Client: The target is a YCII-related domain-containing protein from Actinomycetes: MPKYLVLFNQEWVPELTDDDVEAARQRTGPLIAEMEAAGVLICAGGLDDSPAVSVDATTGTPVFTDGPYAETKEHLGGFTAIDVPDLDAARYWGGRIAVACGWPQEVRRFQ

The starting nanobody, numbered sequentially along its chain, is: QVQLQESGGGLVQPGGSLRLSCAASGTISKFAALGWYRQAPGKERELVASIGGTGATEYAESVEGRFTISRDNVKNTLYLQMNSLKPEDTAMYYCRDFNSGSWGQGTQVTVSS

The predicted pose of the binder on its target:
């Protein structure tokens, strides 16, 4: 069965009040539980604001650098990985996630 | 293994109504998303409506306001209430379980003046 990633970048999230954040949590929590019960959830998570570390080993040796990989303008904020038959099914859950969060999502298929 | 059987199709005049049913046999998750599709002659099969296990629905723009998807988890049955039918709604209608990917065999809806 194909896998899909429903993701958002930090820059897609509008400025939210504490009340807005809590409301989104109240909507997303039950949705994640529904997806678990449906058997479609692989895993999900928000990424925190801790500084990223990048690593480049294209020369054959890992080189670590503080921060995201050079000059990246958009940064992954969170994701939901799902196990569903096709893009129509993934669009259904992606739409539900977008409504529950209140900000855009992107649906992509794993190889 | 899930088997799906549609019924309720038929011939109706423009403005009329039909109610489609899809009976499931075997195990369907009560939380799985389910959908109705249609395929008109010479066209690709298209998603018409979908519903999650908790009742959250989505509709194609062409049918919003006229069609209503619903489910009865006790009877293991999916429904499509079709009102204000138009000739362009003429198609073979299929139900689908988005969890298993299973399809029904289809039921014909014909809207003709």
């Amino acid at each position: 069965m194909p896998k899909y990633l429903v993701l958002f970048n930090q820059e897609w999230v509008p400025e939210l009040t504490d009340d807005d954040v809590e409301a989104a949590r109240q909507r997303t929590g039950p949705l994640i539980a529904e997806m678990e019960a449906a058997g479609v959830l692989i895993c999900a998570g928000g990424l925190d604001d801790s500084p990223a570390v990048s690593v480049d080993a294209t020369t054959g040796t890992p080189v670590f650098t503080d921060g995201p990989y050079a000059e990246t303008k958009e940064h992954l904020g969170g994701f939901t990985a799902i196990d569903v038959p096709d893009l129509d099914a993934a669009r259904y859950w992606g739409g539900r996630i977008a409504v529950a969060c209140g900000w855009p999502q992107e649906v992509r298929r794993f190889q | 293994q899930v088997q799906l059987q549609e019924s309720g199709g038929g011939l109706v005049q423009p403005g009329g109504s039909l109610r489609l049913s899809c009976a499931a046999s075997g195990t369907i998750s009560k939380f799985a998303a389910l959908g109705w599709y249609r395929q008109a002659p010479g066209k690709e099969r298209e998603l018409v409506a979908s519903i999650g296990g908790t009742g959250a629905t989505e509709y194609a723009e062409s049918v919003e306001g006229r069609f209503t998807i619903s489910r009865d988890n006790v009877k293991n049955t999916l429904y499509l209430q079709m009102n204000s039918l138009k000739p362009e709604d003429t198609a073979m209608y299929y139900c689908r379980d988005f969890n298993s990917g299973s399809w029904g065999q289809g039921t014909q809806v014909t809207v003709s003046s």

Consultant: All the structures and binding outcomes here are computer predictions, not measurements.

Client: Does binding survive R96->T, in the binder's CDR3, intact?

Consultant: No, it is predicted to weaken. A long, positive side chain becomes short and neutral, but neither version docks convincingly, so no contact explains the drop.

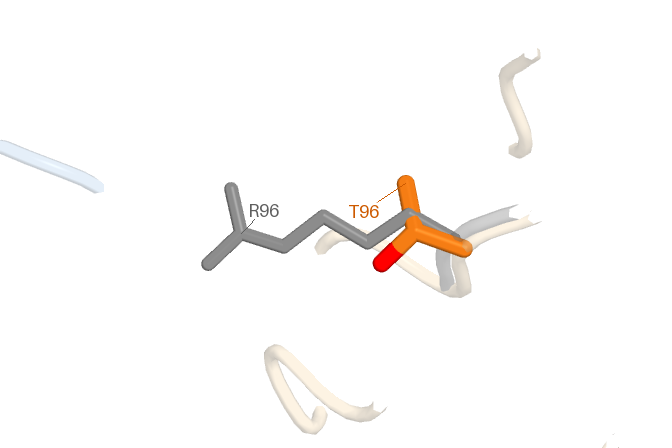
The binder's R96->T, with the old binder laid onto the new pose, old side chain gray and new orange; target residues, blue in these close-ups, are too distant to draw. These views use one predicted model apiece and draw its polar contacts as dashes; the text follows the consensus of the predictions, so the two can differ.

Client: Is the A33->R mutant, in CDR1, a stronger binder?

Consultant: No, it's predicted to be weaker. Arginine adds bulk and charge where there was only a methyl group, and the placement on the target stays uncertain.

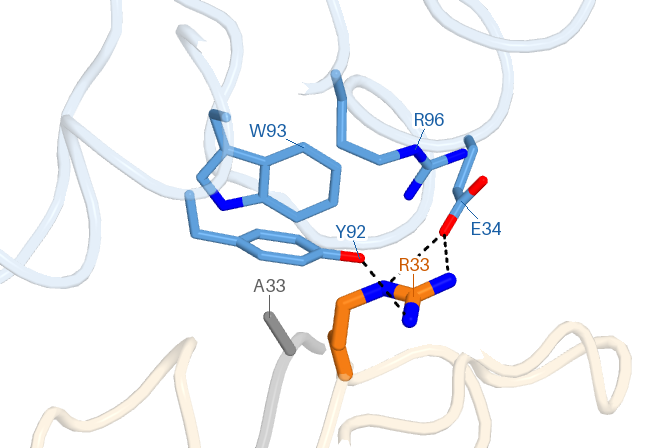
A33->R, with the target's E34, Y92, W93 and R96.

Client: With F31->L, also in CDR1, does the nanobody hold on as well as before?

Consultant: No, it is expected to hold on less well. Leucine keeps the position hydrophobic without the ring, but there is no reliable pose to interpret.

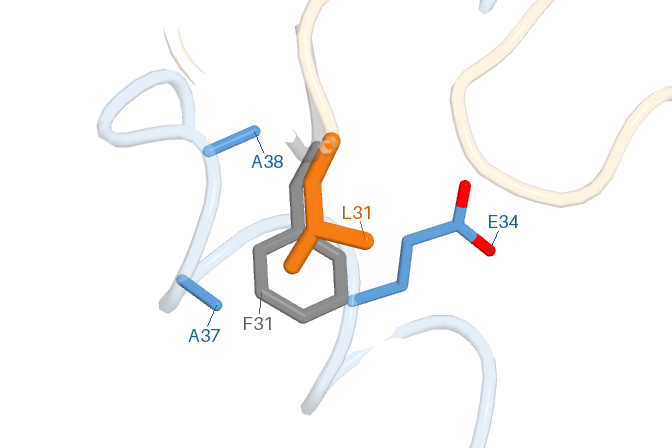
F31->L, with the target's E34, A37 and A38.

Client: How would you describe the impact of A32->L, next door?

Consultant: Negative, according to the prediction. The larger hydrophobic side chain leaves the docking unresolved, so the cause is unclear.

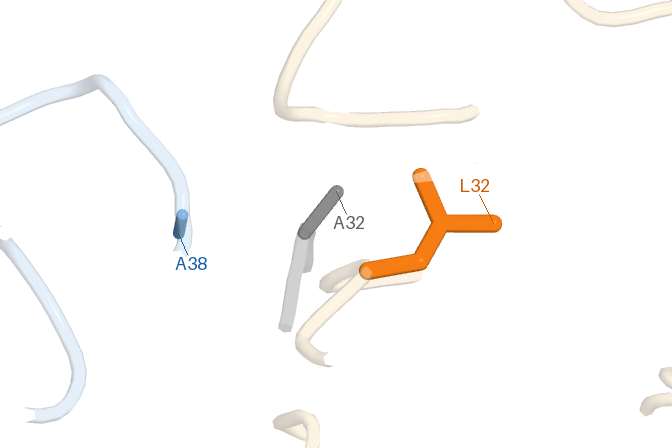
A32->L, with the target's A38.

Client: Tag the CDR2 mutant S50->H/T54->G as better, worse or a tie.

Consultant: Worse, as modelled. One position gains a ring and the other loses its side chain. With no dependable pose, I can't separate their effects.

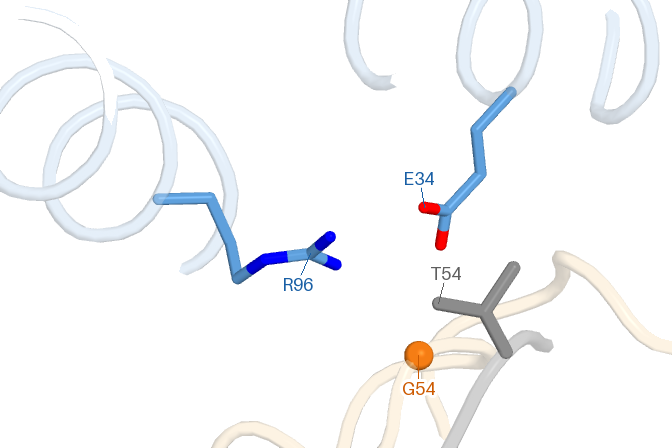
T54->G, with the target's E34 and R96.

Client: Is F31->L/G53->T, across CDR1 and CDR2, worth making?

Consultant: Probably not; binding is predicted to fall. The leucine is already unfavorable alone, and adding threonine at 53 neither reverses that nor settles the pose.

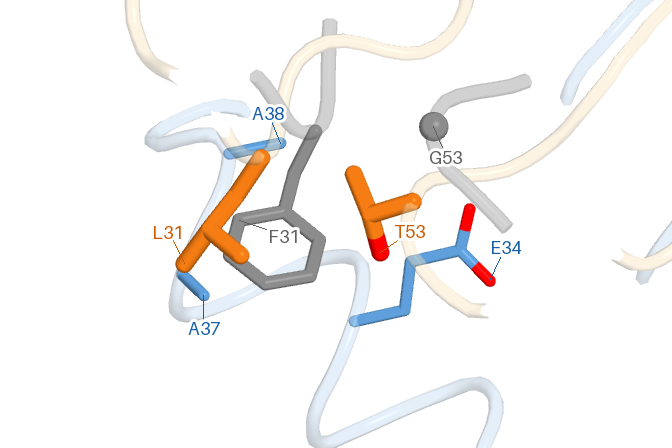
F31->L/G53->T, with the target's E34, A37 and A38.

Client: Does binding come through G52->F/S100->A intact?

Consultant: No, the prediction is that it weakens. CDR2 trades a flexible glycine for a large ring, and CDR3 loses a hydroxyl. Docking remains uncertain and either could be responsible, so the starting sequence is still the template.

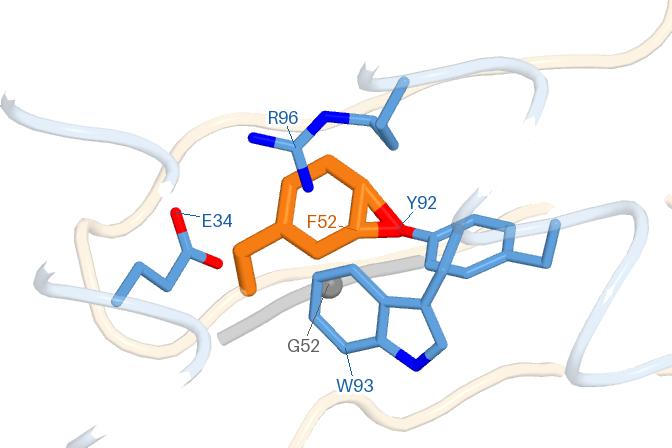
G52->F, with the target's E34, Y92, W93 and R96.

Client: Does G101->P, in CDR3, make a stronger binder?

Consultant: Yes, far stronger in the prediction. A well-defined pose appears, with the binder's P101 resting against P85 in a target loop. Proline offers a nonpolar ring and restricts the backbone, so it may both add packing and steady CDR3. This mutant becomes the template.

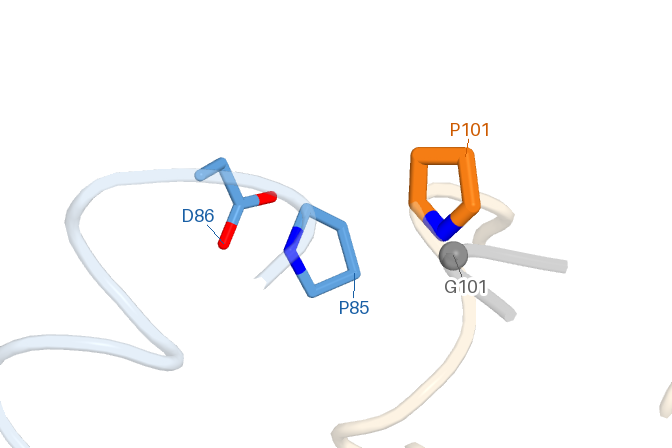
G101->P, with the target's P85 and D86.

Client: Does the G53->V mutant, in CDR2, hold on as well as that template?

Consultant: No, its predicted hold is much weaker. The binder's G53 makes a backbone hydrogen bond to E34, on a target helix. Valine keeps that bond and adds packing there, while framework W103 gains contact with the target's D88. But the binder's T54 loses both its hydrogen bond and its packing with E34. I infer that a branched side chain at 53 displaces its neighbor, costing more than it adds.

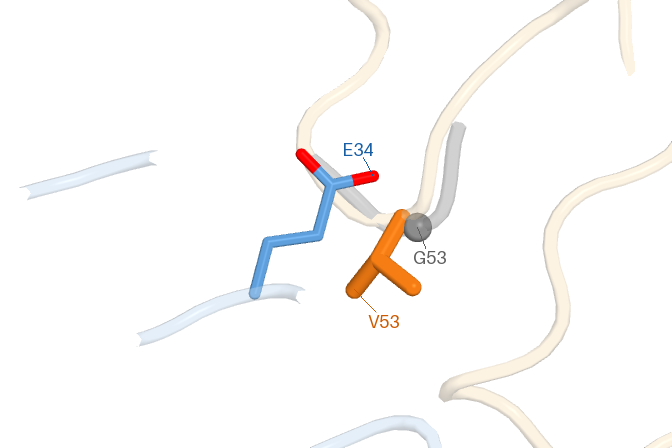
G53->V, with the target's E34.

Client: What is the impact of F98->I, in CDR3?

Consultant: Strongly negative, by the prediction. The binder's F98 lies against the target's helical A89 and Y92, and with isoleucine the docking becomes unreliable. Both are hydrophobic, so this patch probably needs the broad, flat ring.

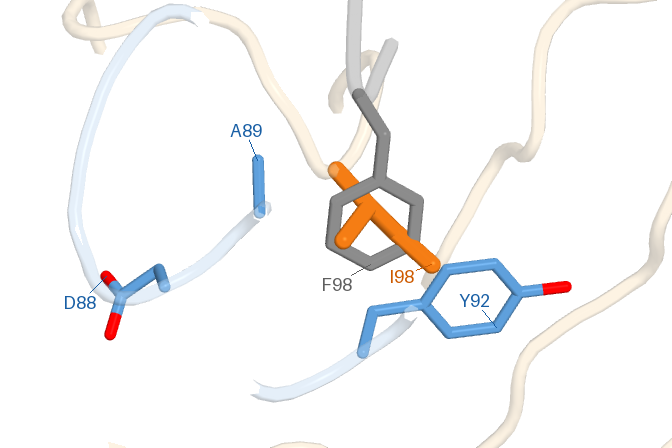
F98->I laid onto the earlier design's pose, with the target's D88, A89 and Y92.

Client: Better, worse or a tie for F31->Y/S100->G?

Consultant: Far worse, as computed. In the template, the binder's F31 sits against the target's A37 and A38, and its S100 just grazes the target's P85. The mutant has no clear pose. The added hydroxyl might fit poorly, or glycine might loosen CDR3, but the pair doesn't tell us which.

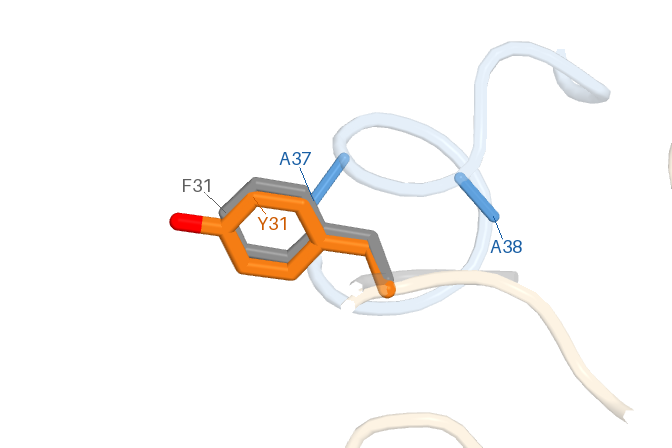
F31->Y, with the target's A37 and A38.

Client: Is F31->E worth making?

Consultant: Probably, yes; a gain in binding is predicted. Glutamate still touches the target's A37 but gives up A38, and it forms no salt bridge, so the contacts don't explain the gain. Perhaps this position is exposed enough to suit a charged side chain. E31 joins P101 in the template.

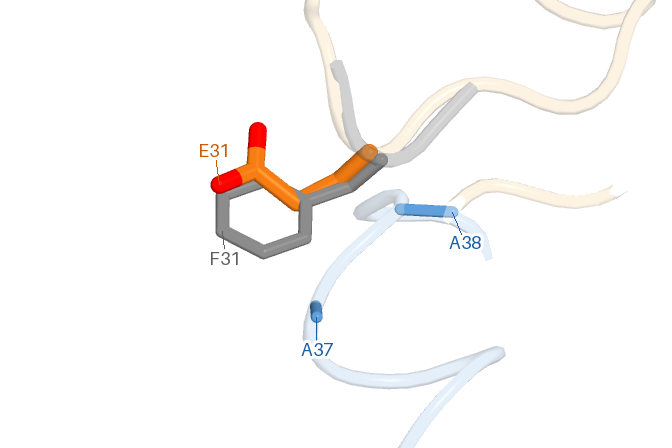
F31->E, with the target's A37 and A38.

Client: Does binding survive A56->V, in CDR2?

Consultant: Yes, and it is predicted to improve. Alanine hardly reaches the target's R96, whereas valine packs against it, plausibly along the arginine's nonpolar stem. The binder's E58 loses its salt bridge to that arginine, so the closer packing seems to be worth more than the charge pair. V56 is carried forward.

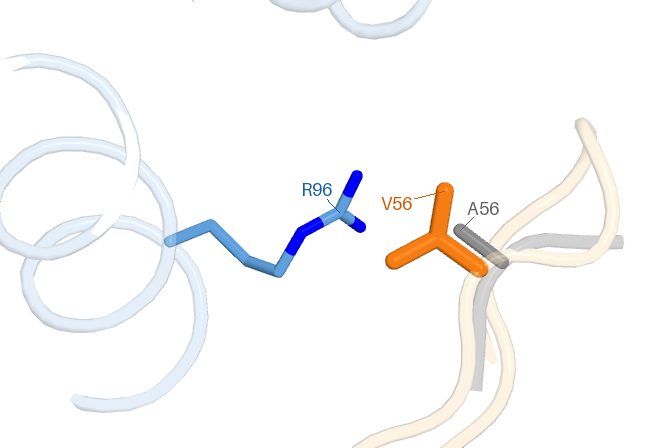
A56->V, with the target's R96.

Client: Is the S50->R mutant, also in CDR2, a stronger binder?

Consultant: No, it's predicted to be much weaker. The binder's small S50 fits against the target's Y92, and with arginine no convincing pose remains. Crowding is a likely cause, and the positive charge may also be unwelcome near the target's R96.

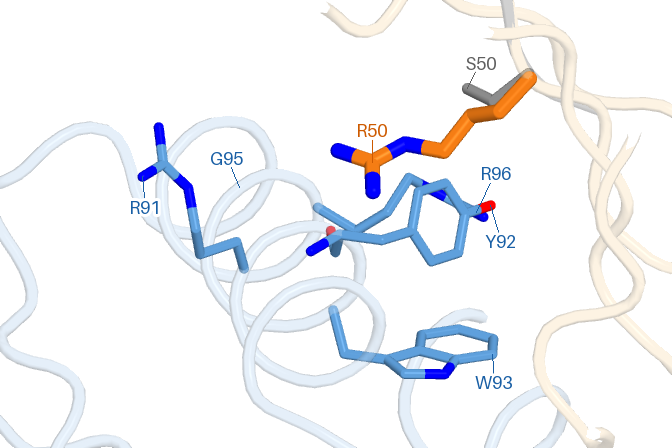
S50->R laid onto the earlier design's pose, with the target's R91, Y92, W93, G95 and R96.

Client: Does the nanobody hold on as well with E58->Y, in the same loop?

Consultant: No, less well in the model. Even without its salt bridge, the binder's E58 packs against the target's R96, while tyrosine finds no lasting contact. A flexible, negative side chain probably suits that positive neighbor better than a rigid ring does.

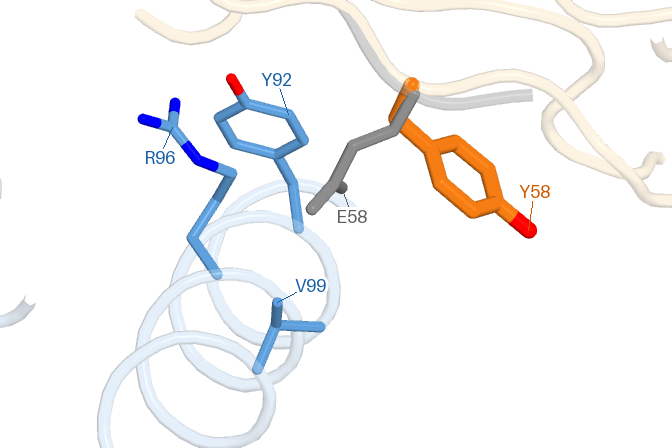
E58->Y, with the target's Y92, R96 and V99.

Client: How would you describe the impact of T54->N/N99->F?

Consultant: Very negative, going by the prediction. In CDR2, the binder's T54 hydrogen-bonds to and packs against the target's E34. In CDR3, its N99 hydrogen-bonds to the backbone of the target's A38. The mutant no longer docks reliably. Phenylalanine's side chain cannot replace that bond, and asparagine has a different reach from threonine, so either change could be to blame.

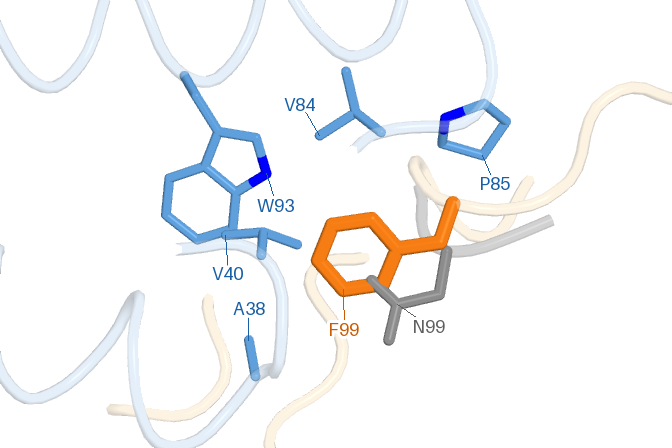
N99->F laid onto the earlier design's pose, with the target's A38, V40, V84, P85 and W93.

Client: How would you tag S50->G/R96->K: better, worse or a tie?

Consultant: Better, as predicted. In CDR2, glycine only brushes the target's Y92, where serine packed against it. In CDR3, the binder's K96 keeps the salt bridge its arginine made with the target's D86. The binder's F98 and framework Y37 both gain packing against the target's D88. The smaller side chains may let the surfaces settle closer, though neither change can be credited alone. Both enter the template.

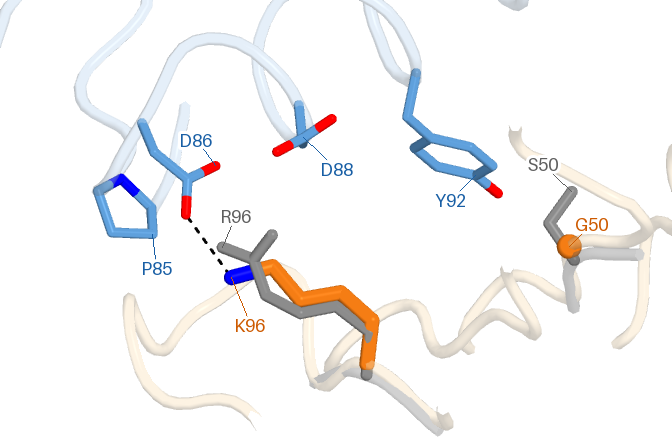
S50->G/R96->K, with the target's P85, D86, D88 and Y92.

Client: Which design is best overall?

Consultant: That one, carrying F31->E/S50->G/A56->V/R96->K/G101->P. It has a confidently modelled interface and is predicted to bind far better than the start.

Its sequence is: QVQLQESGGGLVQPGGSLRLSCAASGTISKEAALGWYRQAPGKERELVAGIGGTGVTEYAESVEGRFTISRDNVKNTLYLQMNSLKPEDTAMYYCKDFNSPSWGQGTQVTVSS

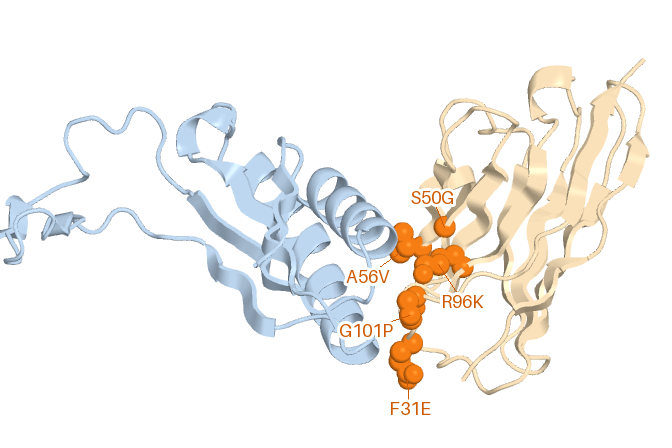
The whole final complex, with the target pale blue, the binder pale orange and the side chains that differ from the start as orange spheres.

Client: So what does this target want from a binder?

Consultant: The predictions favor close packing on the target helix bearing D88, A89, Y92, W93 and R96. On the binder, that means an aromatic ring at 98 over D88, A89 and Y92, with framework Y37 and W103 also against D88. It means small residues at 33, against Y92 and W93, and at 50, beside Y92. Valine at 56 and glutamate at 58 suit the target's R96.

At the target's P85 and D86, they favor proline at binder position 101, the change that first gives a clear pose, and a positive side chain at 96 for the salt bridge.

Along the target's other contacted helix, the favored binder keeps G53 and T54 hydrogen-bonded to E34, and N99 bonded to the backbone of A38. Glutamate does better than phenylalanine at binder position 31, beside the target's A37.

The predictions argue against bulk at binder positions 50 and 53, losing the ring at 98, and tyrosine at 58. Evidence against enlarging 32, 33 or 52 is weaker, since it comes from designs with no reliable pose, and the roles of T54 and N99 rest on contacts and paired changes.